Scientist: A tyrosine stands out amid the strands of our target, a secondary thiamine-phosphate synthase enzyme from Verrucomicrobiota.

The target reads: MRVPFNFQWGESAGRVEQSLTGIKAKIAERKVVDGRTVFVVEGIPQKQLQRALFYFRNDMLNEIELHFGDGTWDTPKYELFFDEVRRNVDSKYGIGRLLTRTRGREGEILQTLVGYQWMQGGIALRLYLFTAERDSNAKRILSLHYKEA

The starting minibinder, 94 residues long, reads: QLRKMYDALMDLLEKFEELKEEVIRLFRNGDDDDDDDFDRKIERLIEEILEIMSQIEELKDRLRRKRRRDRRDHRDRRDRRDRRRERRRDDDIF

Predicted starting complex, target first:
């Protein structure tokens, strides 16, 4: 299992920024979350990738979070894509460990969260699908997290 | 201290539930005036939920390692004590 896009753990934020500029991606936002610098990155040429978040502690890259999806997808399409990613990762690295499978309902609002984890080569790989729906209004996030383990 | 780690895990699980309830409140209140603002709020909440899940999993892993280490250290301490007692008996033979 490898860090995506040929990055390596421990790269400085400056070096990562140079690499992103080289592939014509943009840092759309820079923020700090729990003592980590975060680059919110758009424009990476990867199919179905909406954005990527790069996390740095003490100026050292230690996590990349990928958000996949399409504004035209409904919930079944997100679920199909989630299952395809999970099966591909399962075939490469073994059956993933179920982290969570929760469903919450309050009135007309349905909220679901499913998550799996694989561990290999100093990487914790986590795959999540979160949905929240109320009649015609829905939010869906499919994310894949590479975290230094 | 296993108790402190267990208490921390319970606090994280409570925070996880609070974040899920906040998503529900955001949908119930319906922020239709500004779709970008609603999207940013909901995405931020989801990011917090996923981070809490990661912290929960890390803490669970630490608890399992701590329990294994404590059982091993307890066994090793007992074995070392038994060897010391045998050595003293051999010395007392003189």
């Amino acid at each position: 299992m490898r860090v995506p896009f040929n990055f390596q753990w421990g790269e400085s934020a400056g070096r990562v920024e140079q690499s992103l500029t080289g592939i014509k991606a943009k840092i759309a936002e820079r923020k700090v979350v729990d003592g980590r610098t975060v680059f919110v990155v758009e424009g990476i040429p990867q199919k179905q990738l909406q954005r990527a978040l790069f996390y740095f502690r003490n100026d050292m890259l230690n996590e990349i979070e990928l958000h996949f999806g399409d504004g035209t997808w409904d919930t079944p399409k997100y679920e199909l894509f989630f299952d395809e990613v999970r099966r591909n990762v399962d075939s490469k690295y073994g059956i993933g460990r179920l982290l969570t499978r929760t469903r919450g309902r309050e009135g007309e609002i349905l909220q679901t969260l499913v998550g799996y984890q694989w561990m290999q080569g100093g990487i914790a790989l986590r795959l999540y699908l979160f949905t929240a729906e109320r009649d015609s209004n829905a939010k869906r996030i499919l994310s894949l997290h590479y975290k230094e383990a | 201290q296993l108790r402190k780690m267990y208490d921390a895990l319970m606090d994280l699980l409570e925070k996880f539930e609070e974040l899920k309830e906040e998503v529900i409140r955001l949908f119930r209140n319906g922020d239709d005036d500004d779709d970008d603002d609603f999207d940013r709020k909901i995405e931020r909440l989801i990011e917090e939920i996923l981070e809490i899940m990661s912290q929960i999993e890390e803490l669970k892993d630490r608890l399992r390692r701590k329990r294994r280490r404590d059982r091993r250290d307890h066994r090793d301490r007992r074995d070392r004590r038994d060897r010391r007692r045998e050595r003293r008996r051999d010395d007392d033979i003189f």

Colleague: All structures and outcomes here are computed, not measured. The starting binder has no reliable placement on the target, so we cannot assign it contacts.

Scientist: Is D61S, in the binder's second helix, predicted to weaken binding?

Colleague: No, it is essentially unaffected. The mutant is just as hard to place, and the baseline stays.

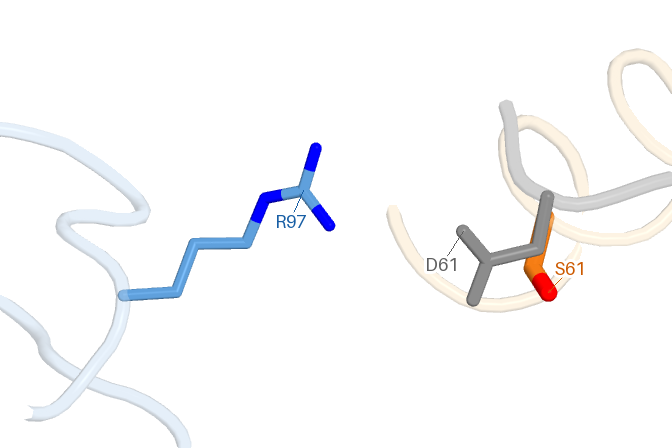
D61S near target Arg97, with the old side chain gray, the new one orange and target residues blue. Throughout, dashed lines are the polar contacts of just the one model drawn; the text goes by what most predictions agree on, which may be fewer bonds.

Scientist: Is L50E, in the same helix, a predicted improvement?

Colleague: No, a step backward. There is still no pose to explain it, though charge may be unwelcome in place of leucine.

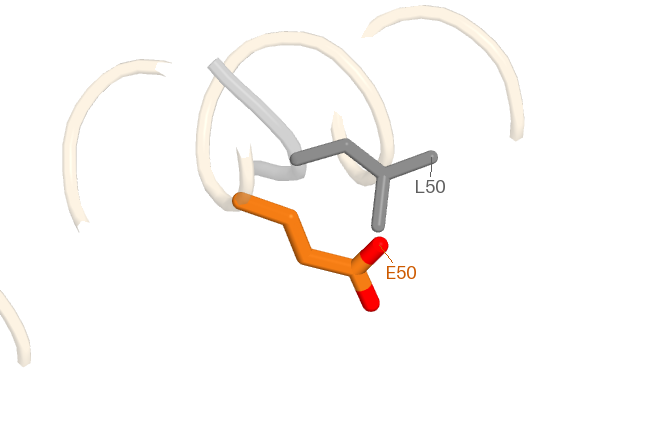
L50E, with the old binder laid onto the new pose and no target residue close enough to draw.

Scientist: Would F27Y in the first helix, with E57Q in the second, make the binder better?

Colleague: Probably, by a wide margin, and this becomes the baseline. Binder Tyr27 nestles among target Ile109, Ala132, Glu133, Arg134 and Asn137, hydrogen bonding to the backbone of Ala132 and Lys139. Binder Gln57 meets target Leu99, Gln117 and Arg126. The added hydroxyl plausibly anchors the ring, but either substitution could be responsible.

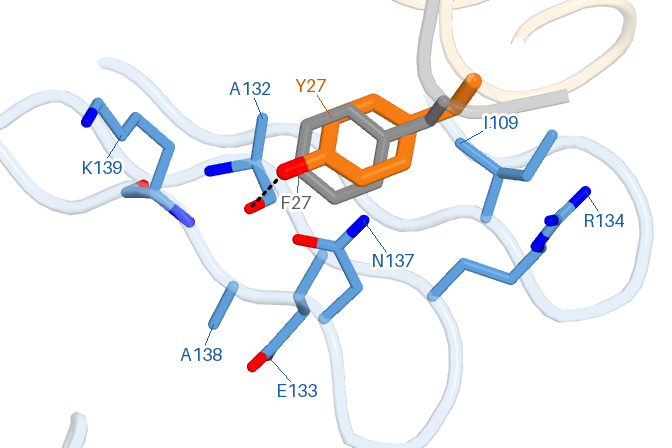
F27Y among target Ile109, Ala132, Arg134, Asn137 and Lys139.

Scientist: Binder Lys4 has no lasting contact, and Val23 rests on target Phe130. Classify the predicted effect of K4R with V23I on affinity.

Colleague: Detrimental. Binder Arg4 finds no partner and Ile23 still meets target Phe130, so the contacts offer no explanation.

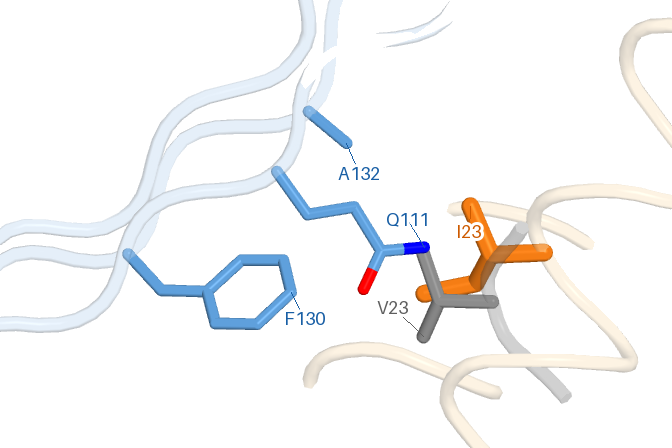
V23I beside target Gln111, Phe130 and Ala132.

Scientist: Binder Phe38 grazes target Asn137, and Glu51 forms a salt bridge with target Arg36. Do F38N and E51A weaken the modelled interaction?

Colleague: Yes, severely, and the pose becomes uncertain. Losing the ring or the long charged side chain could be to blame.

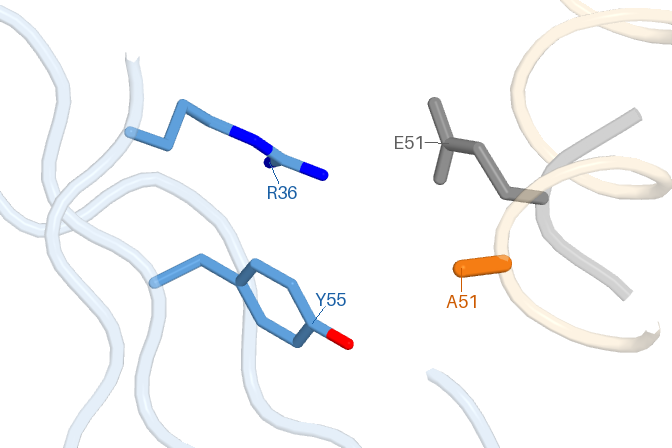
E51A near target Arg36 and Tyr55.

Scientist: Binder Leu50 lies against that central tyrosine, target Tyr128. Is L50V predicted to improve on the baseline?

Colleague: No, it is a long step backward, with no dependable pose. In this background, valine may be too short to supply the same packing.

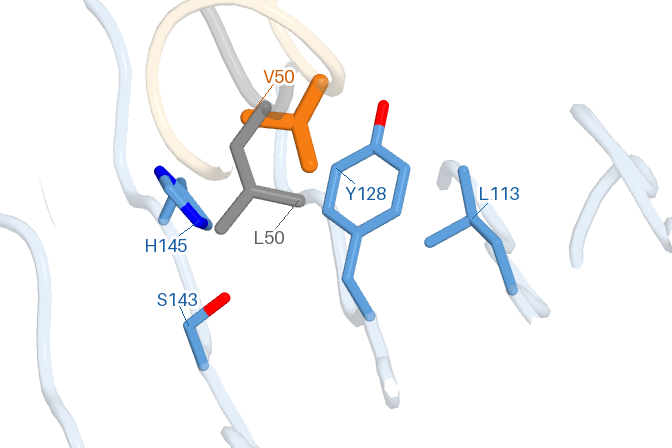
L50V near target Leu113, Tyr128, Ser143 and His145.

Scientist: Binder Gln57 touches target Leu99, Gln117 and Arg126, while Glu58 pairs with target Lys147. Would Q57F with E58D help?

Colleague: Probably not; it looks worse. Binder Asp58 bridges to target Arg126 and Lys147, and Ser54 gains a backbone hydrogen bond to that arginine. But binder Phe57 touches only target Leu99 and Thr100, and leaving its polar partners may outweigh those gains.

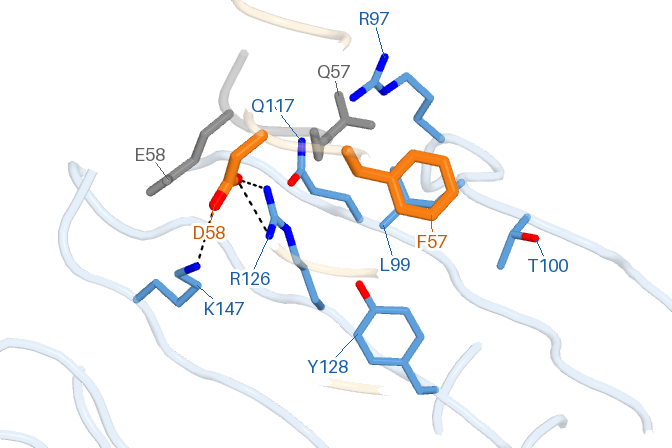
Q57F and E58D near target Leu99, Thr100, Gln117, Arg126 and Lys147.

Scientist: Binder Arg28 forms a salt bridge with target Glu106, and Glu43 has no regular partner. How would you classify R28S with E43Q for predicted affinity?

Colleague: Strongly detrimental, leaving no trustworthy pose. The lost bridge is the natural suspect, although the substitutions are not separated.

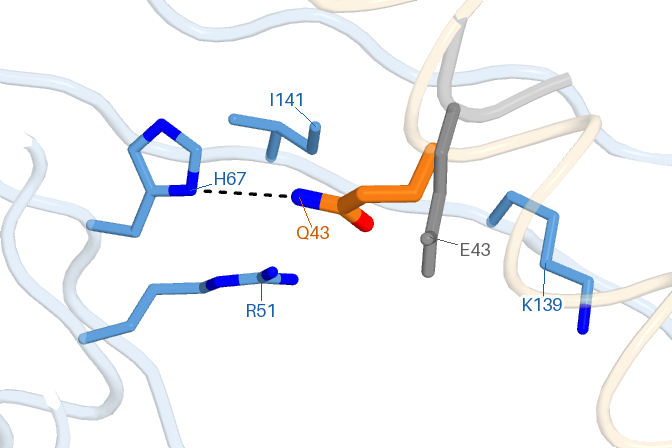
E43Q near target Arg51, His67, Lys139 and Ile141.

Scientist: Does E51R, reversing the binder charge that pairs with target Arg36, weaken the predicted interaction?

Colleague: No, it is predicted to tighten greatly, giving a new baseline. Binder Arg51 lies against target Val33, despite the like charge of target Lys31 nearby. Binder Ile46 now reaches target Lys139, and Glu47 reaches target His67 and Ile141. The helix may settle better overall, since charge pairing alone would suggest the opposite result.

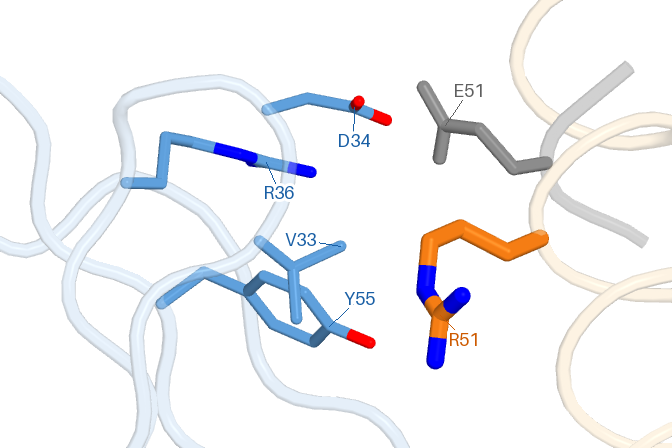
E51R near target Val33, Asp34, Arg36 and Tyr55.

Scientist: Binder Arg81 makes no persistent target contact. Is R81Y an expected improvement?

Colleague: No, roughly equal, so the baseline stands. The tyrosine finds no partner either, and binder Glu47 loses target Ile141 at no evident cost.

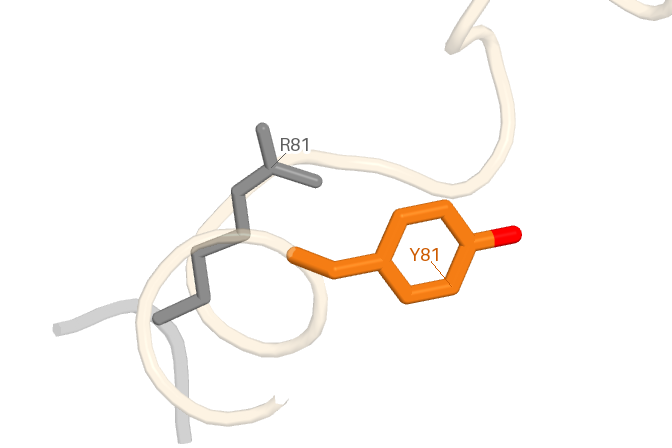
R81Y, with the old binder laid onto the new pose and no target residue within drawing range.

Scientist: Binder Ile24 sits against target Glu106 and Ile109, and Ile42 against target Lys139. Would I24V with I42W be better?

Colleague: Probably not; it looks unchanged, and neither is kept. Binder Val24 retains both partners, while Trp42 adds target Phe130 and Ala132. Binder Phe38 gains target Lys139 as Asp39 and Ile46 lose it, so the bulky ring may merely redistribute the packing.

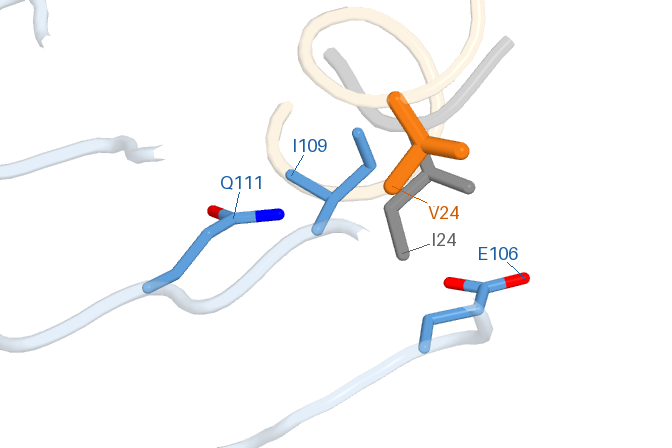
I24V beside target Glu106, Ile109 and Gln111.

Scientist: Binder Gln57 now touches target Leu99 and Arg126. Is Q57F alone predicted to be enhancing, neutral or detrimental?

Colleague: Detrimental. Again the ring trades target Arg126 for Thr100 while keeping Leu99. Glutamine probably suits this mixed surface because it combines a short carbon stretch with a polar tip.

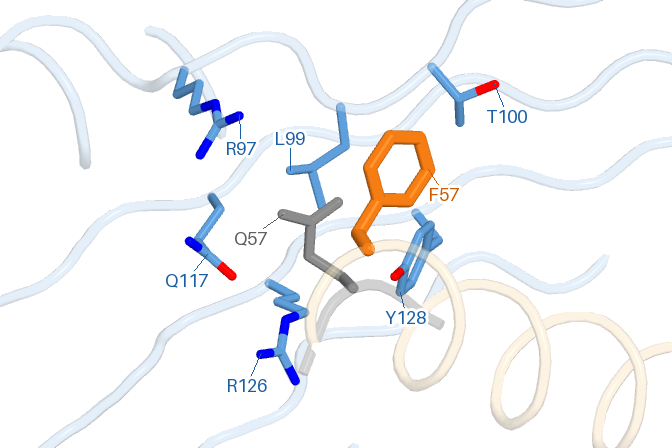
Q57F near target Leu99, Thr100 and Arg126.

Scientist: Binder Lys20 touches target Gln111, with a backbone hydrogen bond, and Tyr27 now bonds to the backbone of target Ala132 and Asn137. Do K20Q and Y27R weaken predicted binding?

Colleague: Yes, drastically, and the placement becomes unreliable. Arginine would presumably replace the ring poorly and bring positive charge near target Arg134, though K20Q may contribute.

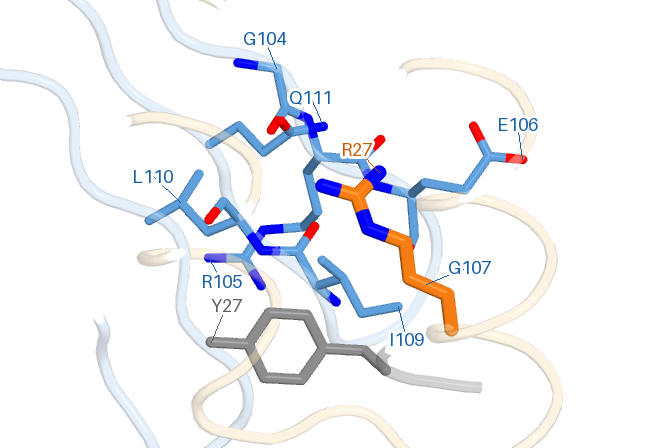
Y27R laid onto the earlier design's pose, near target Arg105, Glu106, Ile109 and Gln111.

Scientist: Is Y27R a predicted improvement when paired with R51L, which replaces the binder arginine on target Val33?

Colleague: No, a large step backward, again without a clear pose. Both mutants lacking binder Tyr27 fare badly, suggesting that it matters, but neither isolates it.

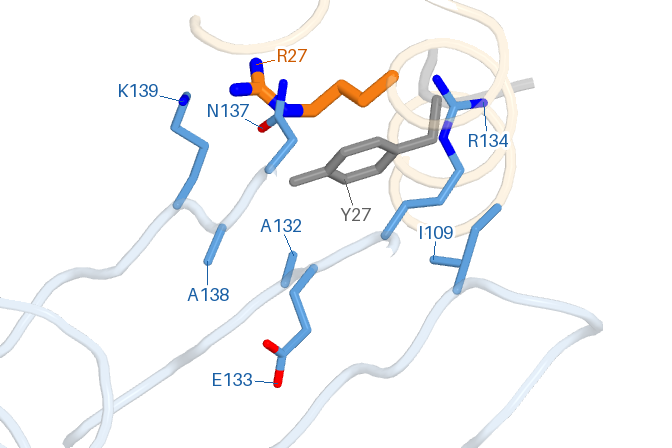
Y27R laid onto the earlier design's pose, near target Ile109, Ala132, Arg134 and Asn137.

Scientist: Binder Ile24 contacts target Glu106 and Ile109, and Ile49 contacts target Phe130. Would I24N with I49W make a better binder?

Colleague: Probably not; it looks much worse and cannot be placed with confidence. Asparagine may be too polar where valine seemed acceptable, or tryptophan too large against target Phe130.

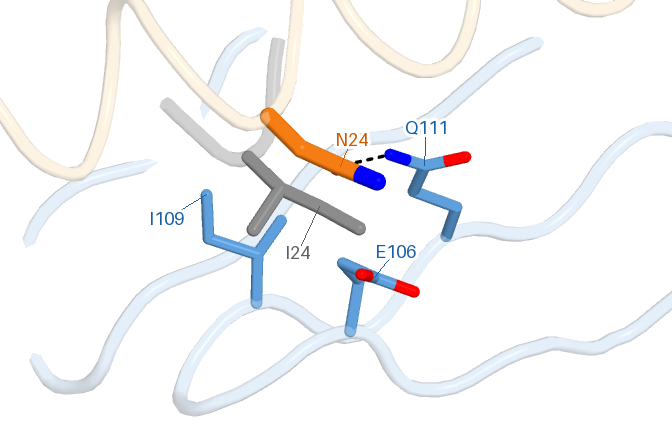
I24N beside target Glu106, Ile109 and Gln111.

Scientist: Binder Asp61 forms salt bridges with target Arg97 and Arg126 and a hydrogen bond with Gln117. Classify the predicted effect of D61N.

Colleague: Detrimental. Binder Asn61 only brushes target Gln117 and Arg126, and Met53 loses target Leu113. The shape hardly changes, so the negative charge likely matters. D61S probably made no difference because that binder had no settled pose to lose.

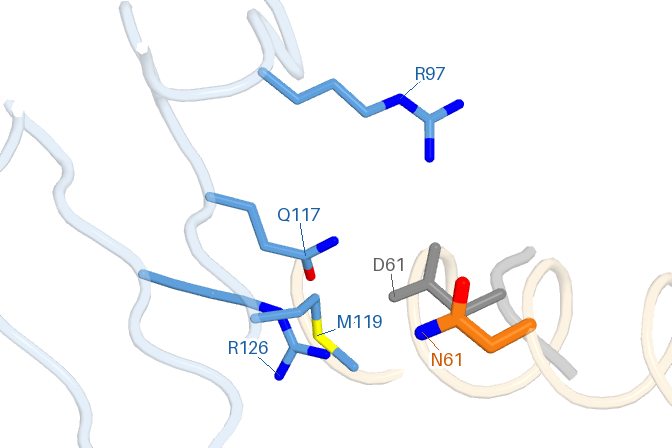
D61N near target Arg97, Gln117, Met119 and Arg126.

Scientist: Binder Leu50 now touches target Tyr128, Phe130 and Ile141, while Glu58 bridges to target Arg126 and touches Lys147. Do L50V and E58S weaken the modelled interaction?

Colleague: No, the prediction is for tighter binding, and both are kept. Binder Val50 meets target Ile141, Ser143 and His145. Binder Ser58 hydrogen bonds to target Arg126 and still touches Lys147, and Ile46 gains target Arg140. Since L50V alone fared badly earlier, valine may depend on the binder's Ser58 or Arg51, or serine may offset its cost.

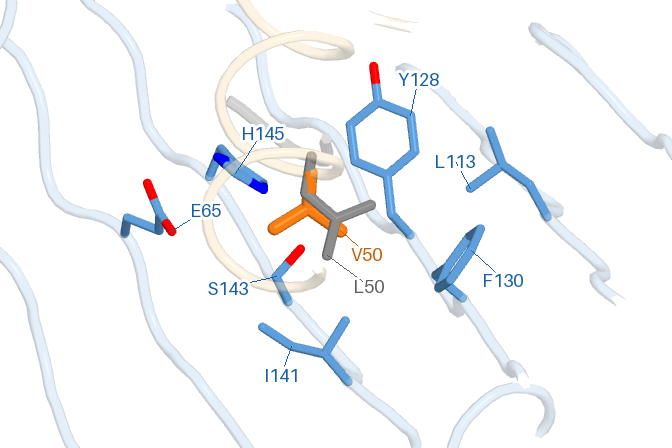
L50V near target Tyr128, Phe130, Ile141, Ser143 and His145.

Scientist: Which design comes out best overall?

Colleague: That one, carrying F27Y, L50V, E51R, E57Q and E58S. It is predicted to be far better than the start, with a confidently modelled interface.

Its sequence is: QLRKMYDALMDLLEKFEELKEEVIRLYRNGDDDDDDDFDRKIERLIEEIVRIMSQIQSLKDRLRRKRRRDRRDHRDRRDRRDRRRERRRDDDIF

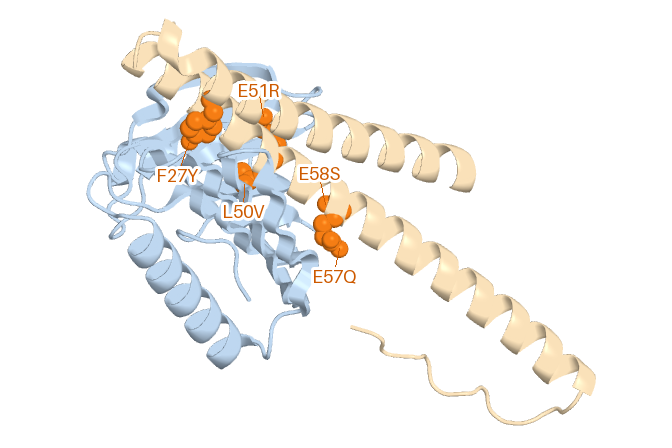
The final complex, with the target pale blue, the binder pale orange and the changed side chains as orange spheres.

Scientist: So what does this target want from a binder?

Colleague: The predictions favor two helices lying across its strands. On the first, they favor binder Tyr27, with a ring for packing and a hydroxyl for the target backbone, along with a compact hydrophobic residue at 24 and Arg28 opposite target Glu106.

On the second, binder Ile46, Ile49, Val50 and Met53 cover the patch formed by target Leu113, Tyr128, Phe130 and Ile141, with the best size at 50 apparently depending on its neighbors. Binder Arg51 is preferred to glutamate. Around target Arg126, the predictions favor polar binder residues: Ser54, Gln57, Ser58 and a negatively charged Asp61.

They argue against phenylalanine at binder position 57 and against neutralizing Asp61. Less certainly, because these come in pairs, they disfavor replacing binder Tyr27 with arginine, removing Arg28, making position 24 polar or enlarging 49.